The target is a putative thioesterase from Sphingomonadales.

Target sequence: MPDRTAEPQGEWAGWSVSRGDPFNDHVGPFHYRIDDQGAMVCAMRVEDKHINGGGGLHGGLLATFADFCLFAFAGLTGDAAAVTISLNCDYVGAVAPGERIEGRGEVTRQTGSMIFLRGTITSPRGPAVAFSGILKKIRRPA

Starting nanobody binder, numbered sequentially rather than by an antibody scheme: QVQLQESGGGLVQPGGSLRLSCAASGTGARILYMGWYRQAPGKERELVASIIFGGFTDYAESVEGRFTISRDNVKNTLYLQMNSLKPEDTAMYYCRDENSGSWGQGTQVTVSS

Backbone model:
Amino acid sequence: MPDRTAEPQGEWAGWSVSRGDPFNDHVGPFHYRIDDQGAMVCAMRVEDKHINGGGGLHGGLLATFADFCLFAFAGLTGDAAAVTISLNCDYVGAVAPGERIEGRGEVTRQTGSMIFLRGTITSPRGPAVAFSGILKKIRRPA
Amino acid sequence: QVQLQESGGGLVQPGGSLRLSCAASGTGARILYMGWYRQAPGKERELVASIIFGGFTDYAESVEGRFTISRDNVKNTLYLQMNSLKPEDTAMYYCRDENSGSWGQGTQVTVSS
Repeated sequence: MPDRTAEPQGEWAGWSVSRGDPFNDHVGPFHYRIDDQGAMVCAMRVEDKHINGGGGLHGGLLATFADFCLFAFAGLTGDAAAVTISLNCDYVGAVAPGERIEGRGEVTRQTGSMIFLRGTITSPRGPAVAFSGILKKIRRPA
Repeated sequence: QVQLQESGGGLVQPGGSLRLSCAASGTGARILYMGWYRQAPGKERELVASIIFGGFTDYAESVEGRFTISRDNVKNTLYLQMNSLKPEDTAMYYCRDENSGSWGQGTQVTVSS
């Protein structure tokens, strides 16, 4: 049986991996790290399971990865402490099977329970998705 | 597992200042999404200040302009600078790692004339 809890290896050595979210675990793996300039970077490898019936990359995969990126850009990398209120994706470029894609972006504002974000998913071919979103922090009892 | 230890509490007169520290340690400890909370006797624990990745902060209305949350990623330490302290700020202060849900043990702040 493959060890599905193994630490990231190979190209992903030194990356953290999203775990414990059944949908993200199924669609992923999704990886993240803080780069040399202190910025959060998200990444994944496009696999055959991500391809739509026409042979291109499924737009829903890119939306799922963008949603993951929103949480990572805000530093919400553990238990669900927030929910997605809004996610808007503009699919602006192609991604081929087998390519590595990266998400980069930023928090643009936090006020009260709301976190506003924007980002881009890029492939070796250039920008693939421009996205924005809103997360709502969930208060937890003490 | 993230482990948190607060320090810097004490007794101070109204108008005074204190700086609280919260040292984070343990496997994979990072201060990405953190908060300071407080609990006065007979009251519920309340959020005082929070900080997310990228340095964006938020404050309870009662402390805005007087308290400043910050962090040092090299020392893996969260801070709360408390200025213009009032008797109403008397409470046990706790830091929390919002990603793991872990709490520190707390540090007492007492503001009395």

All structures and binding effects described here are computed, and only experiments could confirm them.

## Round 1: position 99

What does N99I do in the binder's CDR3 loop?

Prediction: Predicted affinity falls sharply. In the baseline, Asn99 hydrogen-bonds to the backbone of target Gly75, Thr77 and Gly78, while its own backbone bonds to that of target Asp79. Isoleucine has no side-chain amide, which probably breaks this network, and the variant cannot be placed reliably on the target. The starting design remains the baseline.

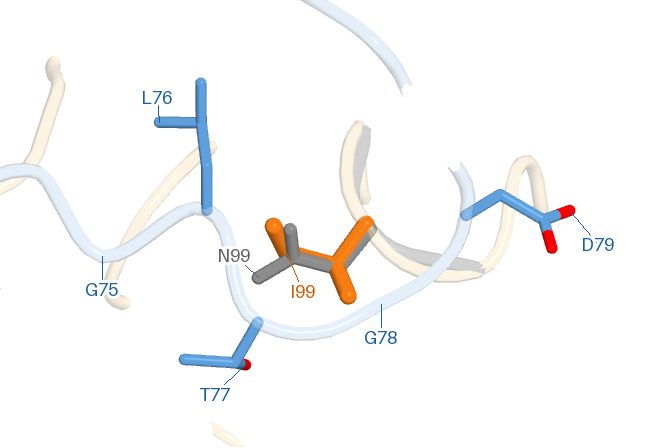
N99I overlaid on the baseline pose near target Gly75 to Asp79, with the old side chain gray, the new one orange and target residues blue. Here and below, any dashes link polar atoms that lie close in one sampled model; the text counts only contacts that most of the models share.

## Round 2: positions 58 and 100

What happens when D58F in CDR2 is paired with S100N in CDR3?

Prediction: There is a large fall in predicted affinity, and neither replacement is kept. Phe58 rests against target Thr111 and Gly112 but lacks the hydrogen bond that Asp58 makes to the Gly112 backbone. Binder Asn100 only grazes target Asp79, where Ser100 has no steady contact. Elsewhere, binder Phe56 gains a backbone hydrogen bond to target Gln110, and binder Tyr33 loses target Lys137. Losing the aspartate may be the main cost, though the pair does not isolate it.

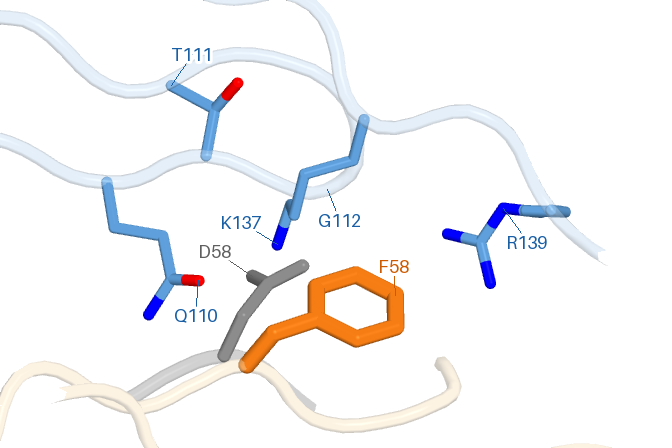
D58F beside target Gln110, Thr111, Gly112 and Lys137.

## Round 3: position 33

How does the binder respond to Y33V in CDR1?

Prediction: Predicted affinity falls, so Tyr33 stays. The tyrosine touches target Leu76 and Lys137, whereas the shorter valine touches Gly75 and Leu76. Binder Phe56 gains a backbone hydrogen bond to target Gln110 and binder Glu98 meets target Ala80, but these gains apparently cannot make up for the missing ring.

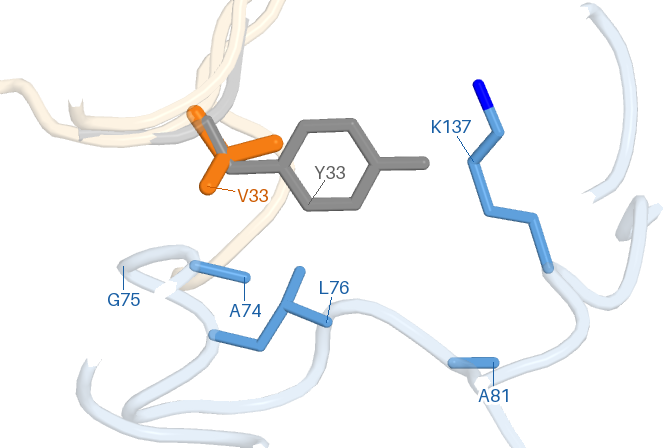
Y33V with target Gly75, Leu76 and Lys137.

## Round 4: positions 33 and 52

What follows from Y33W in CDR1 together with I52F in CDR2?

Prediction: Predicted affinity falls steeply, and the baseline stands. Binder Tyr33 lies against target Leu76 and Lys137, and binder Ile52 against the target's strand residues Val107, Gln110 and Ile115. With both enlarged, no dependable binding arrangement emerges. Crowding is a plausible cause, but either replacement could be responsible.

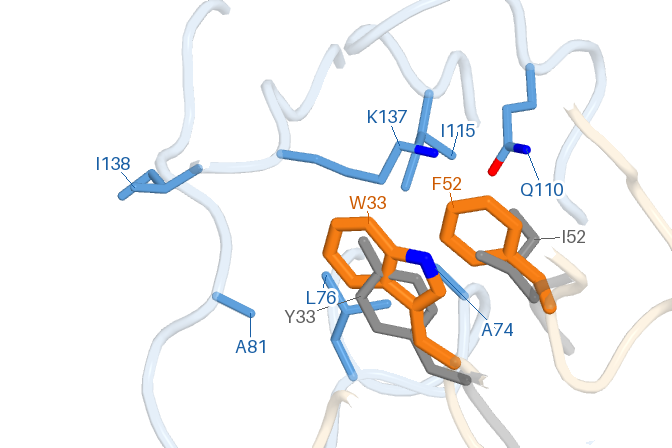
Y33W and I52F overlaid on the baseline pose near target Leu76, Gln110, Ile115 and Lys137.

## Round 5: positions 53 and 56

What is the effect of combining F53M and F56W in CDR2?

Prediction: Predicted affinity rises, and this variant becomes the baseline. Flexible Met53 preserves the phenylalanine's contacts with target Ile34, Ala39, Met40, Ala74 and Gly75, including the backbone-to-backbone hydrogen bond with Ala74. Like Phe56, Trp56 covers target Val107, Thr108 and Arg109, but it also reaches Gln110, to which binder Thr57 gains a backbone hydrogen bond. The larger ring may suit this strand by covering more of it, although the credit belongs to the pair.

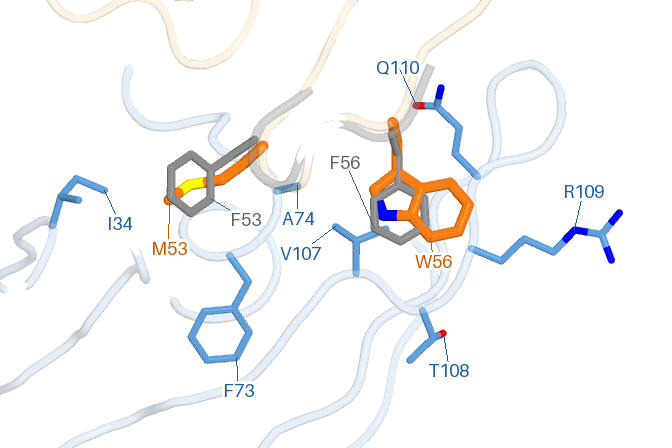
F53M and F56W with target Ile34, Ala74 and Val107 to Gln110.

## Round 6: positions 56 and 57

How do the neighboring CDR2 replacements W56M and T57R fare?

Prediction: Together they make predicted affinity fall far below the baseline, and both are dropped. Binder Trp56 and Thr57 hold the target strand from Val107 to Gln110, while the variant has no trustworthy modelled position. Methionine gives up a broad, flat surface, and arginine may bring positive charge near target Arg109. Either could contribute.

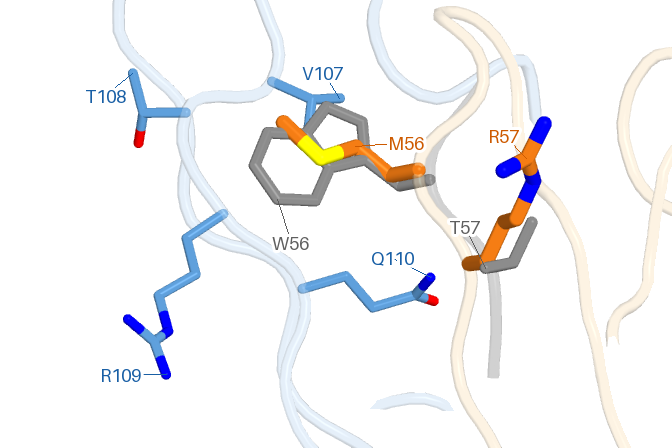
W56M and T57R beside target Val107, Thr108, Arg109 and Gln110.

## Round 7: position 100

What does S100T change in CDR3?

Prediction: Predicted affinity is about the same, and the baseline keeps Ser100. The serine only brushes target Arg140, and threonine makes no lasting target contact. The added methyl group seems to matter little at this edge of the interface.

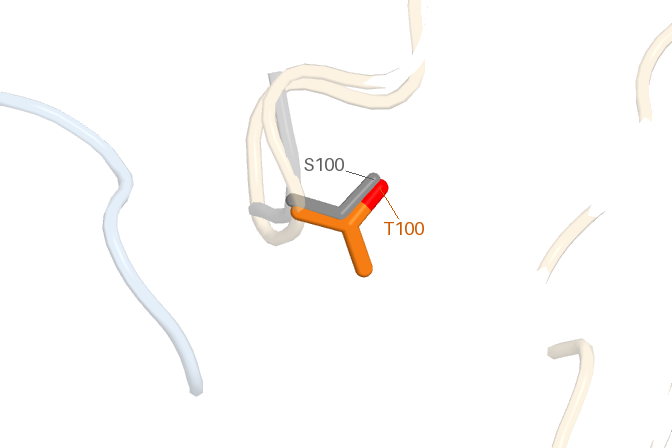
S100T, with no target residue close enough to be drawn.

## Round 8: position 101

One residue further along CDR3, what comes of G101W?

Prediction: The result is a rise in predicted affinity, and G101W joins the baseline. Gly101 hardly reaches target Arg140, whereas Trp101 lies against it and hydrogen-bonds to the backbone of target Asp79. Binder Arg96 also loses its contact with Arg140, separating two positive charges. An aromatic ring is generally a good partner for arginine, so added packing, the new bond and reduced repulsion may all help.

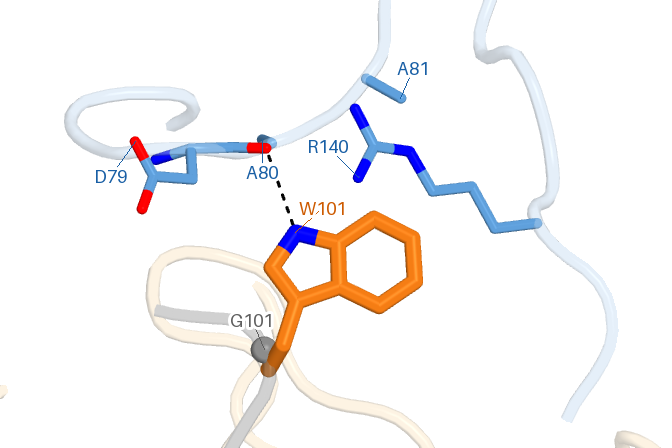
G101W with target Asp79, Ala80, Ala81 and Arg140.

## Round 9: position 30

What happens with R30L in CDR1?

Prediction: Predicted affinity falls by a wide margin, so Arg30 is retained. In the current baseline, the arginine leans on target Ile34. Leucine makes no steady target contact, and binder Leu32 picks up Ile34 instead. Arginine's long side chain may supply reach that leucine lacks, though this one contact hardly explains so large an effect.

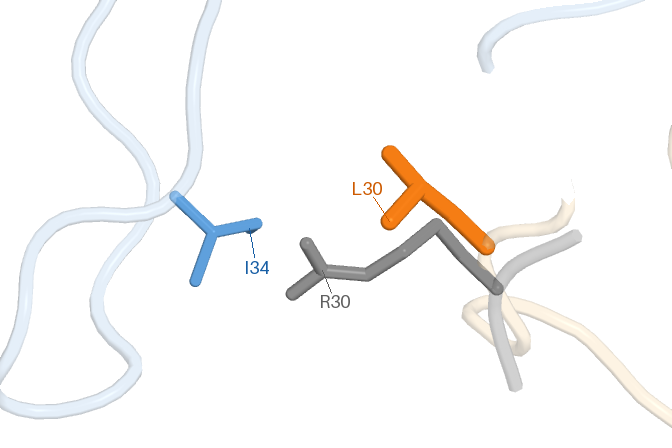
R30L near target Ile34.

## Round 10: position 99

How does N99L in CDR3 compare with the baseline?

Prediction: Predicted affinity falls heavily, and Asn99 stays. Its hydrogen bonds along the target loop from Gly75 to Asp79 give way to a complex too uncertain to interpret. Leucine is close to asparagine in size and branching, which suggests that the polar amide matters more than shape. Exposed target backbone needs hydrogen-bond partners, and neither a leucine nor an isoleucine side chain can provide them.

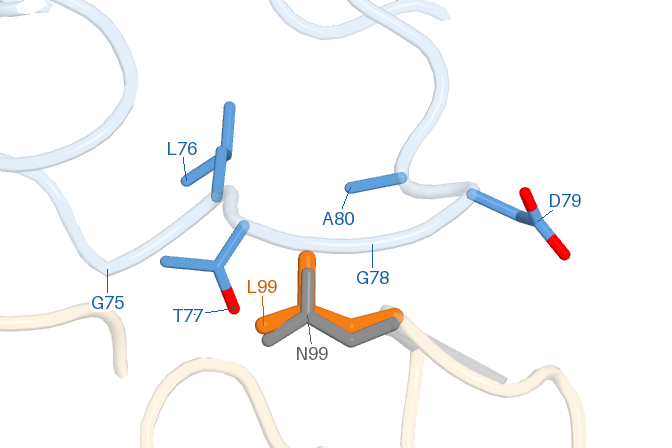
N99L overlaid on the baseline pose beside target Gly75 to Ala80.

## Round 11: position 58

What is the effect of D58S in CDR2?

Prediction: A large fall in predicted affinity follows, and the replacement is discarded. Asp58 now makes only glancing contact with target Gln110, Gly112 and Lys137, yet the serine variant has no reliable docked arrangement. Such light contacts do not explain the loss. One possibility is that the negative charge attracts Lys137 even without close packing.

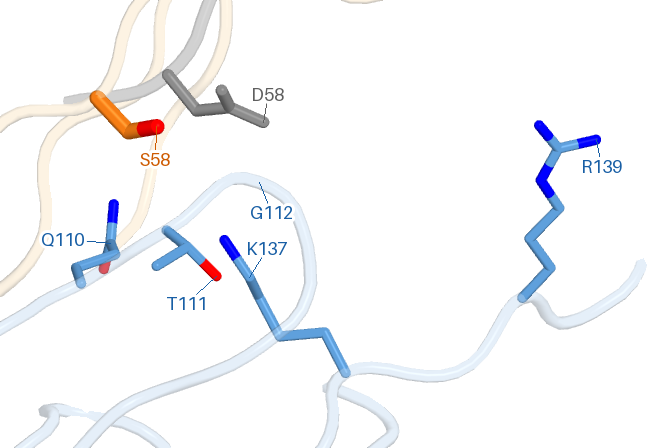
D58S near target Gln110, Gly112, Lys137 and Arg139.

## Round 12: position 32

What does L32Y do in CDR1?

Prediction: Predicted affinity falls sharply, leaving the baseline unchanged. Leu32 sits against target Gly75, while the tyrosine variant cannot be positioned with confidence. Because glycine has no side chain, the leucine meets the target's backbone directly, and there may be little room for a longer, rigid ring.

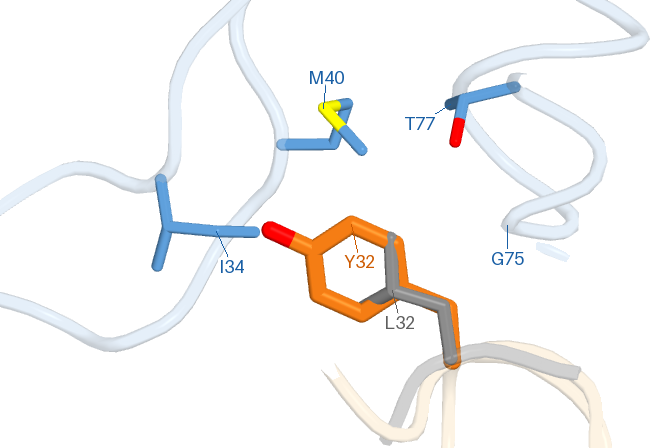
L32Y with target Ile34, Met40, Gly75 and Thr77.

## Round 13: position 58

How does the binder fare with D58E in CDR2?

Prediction: Predicted affinity holds roughly level, and the baseline keeps Asp58. In place of aspartate's light contacts, the longer glutamate rests on target Gly112 and forms a salt bridge with Lys137. Binder Ser50 also gains a hydrogen bond to that lysine. These contacts bring no clear advantage, but the contrast with serine suggests that negative charge matters here more than exact length.

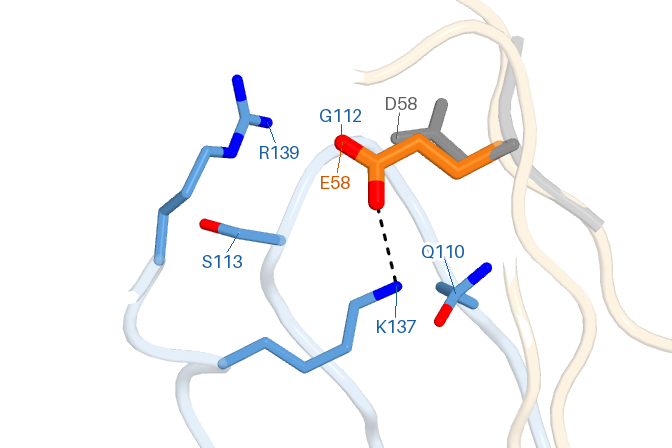
D58E beside target Gln110, Gly112, Lys137 and Arg139.

## Round 14: position 30

What follows from R30I in CDR1?

Prediction: Predicted affinity falls a long way, and Arg30 remains. Like leucine, isoleucine loses the arginine's contact with target Ile34 and finds no steady substitute. A hydrophobic neighbor does not always call for a hydrophobic replacement. Arginine's length or charge may matter, but the contacts do not settle which.

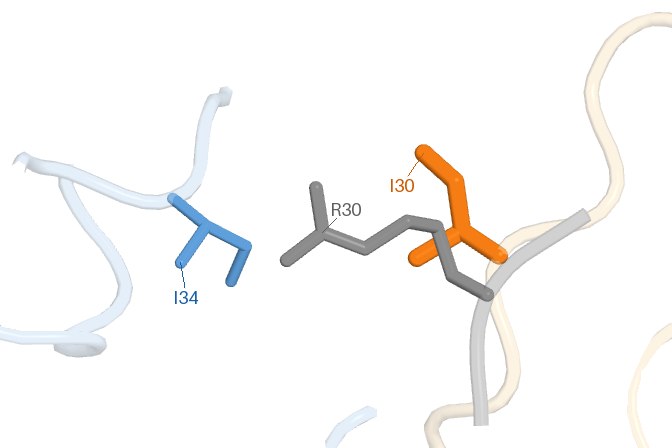
R30I near target Ile34.

## Round 15: position 33

What is the outcome of Y33L in CDR1?

Prediction: The fall in predicted affinity is large, so the baseline stands. Tyr33 now spans target Leu76, Ala80 and Lys137, whereas the leucine variant yields no convincing complex. With valine also losing ground, tyrosine's flat ring seems to fit here better than an aliphatic side chain.

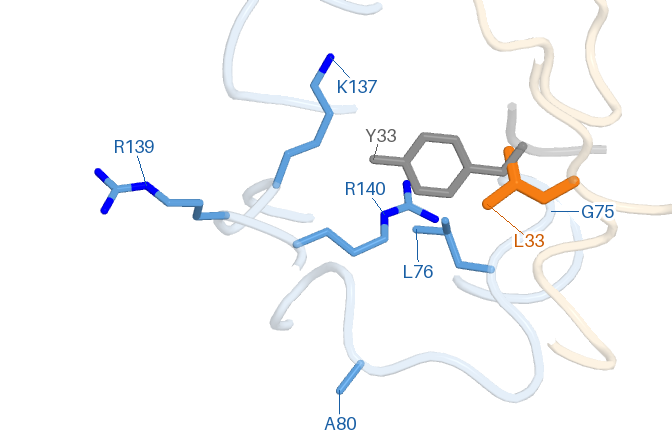
Y33L with target Leu76, Ala80 and Lys137.

## Round 16: positions 33 and 99

What happens when Y33L in CDR1 is combined with N99H in CDR3?

Prediction: Predicted affinity falls steeply, and neither replacement is adopted. The variant's placement is too uncertain to show anything replacing Tyr33's packing or Asn99's hydrogen bonds to the target loop. Histidine can form hydrogen bonds, though with different geometry from asparagine. Since Y33L alone causes a large fall, this round cannot reveal histidine's own effect.

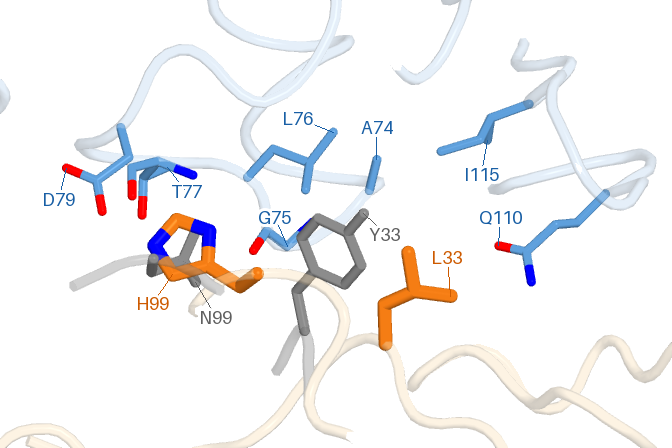
Y33L and N99H near target Gly75, Leu76, Thr77 and Asp79.

## The resulting design

The best design overall is the baseline from round 8, carrying F53M, F56W and G101W. Its predicted affinity is higher than the starting design's, and its interface is modelled with moderate confidence.

Final sequence: QVQLQESGGGLVQPGGSLRLSCAASGTGARILYMGWYRQAPGKERELVASIIMGGWTDYAESVEGRFTISRDNVKNTLYLQMNSLKPEDTAMYYCRDENSWSWGQGTQVTVSS

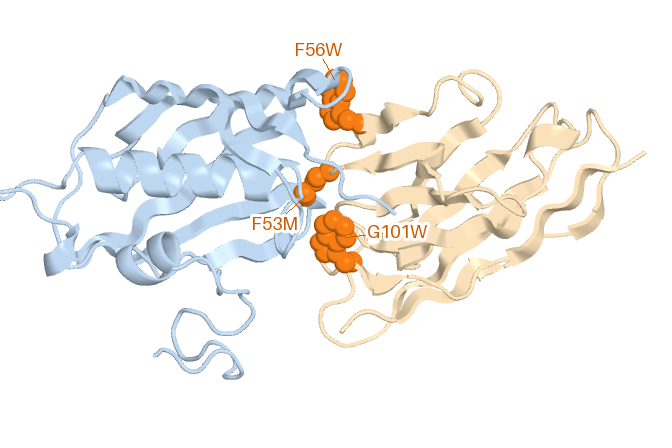
The whole final complex, with the target pale blue, the binder pale orange and the side chains from F53M, F56W and G101W as orange spheres.

## What this target wants from a binder

Along the target loop from Gly75 to Ala80, the predictions favor hydrogen bonds to the backbone, supported by close packing. Binder Asn99 supplies the polar amide, Leu32 rests on target Gly75, and binder Tyr33 links the loop to target Lys137. Tryptophan at binder position 101, bonding to target Asp79 and covering Arg140, is the only replacement predicted to help on its own.

In CDR2, the predictions favor a flexible hydrophobic Met53 together with a broad aromatic Trp56. The first sits among target Ile34, Met40 and Ala74, and the second along the target strand from Val107 to Gln110. Binder Ile52 and Thr57 add contacts with target Ile115 and Gln110, respectively. Binder position 58 appears to need an acidic side chain, and position 30 does best with arginine among the residues tried. Framework Tyr37, Arg45, Leu47 and Trp103 meet the target's tail at Arg139 or Ala142, but their preferences are untested.

The predictions argue against aliphatic replacements at binder positions 30, 33 and 99, tyrosine at 32, and removing the charge at 58. They also disfavor enlarging positions 33 and 52 together, or pairing methionine at 56 with arginine at 57.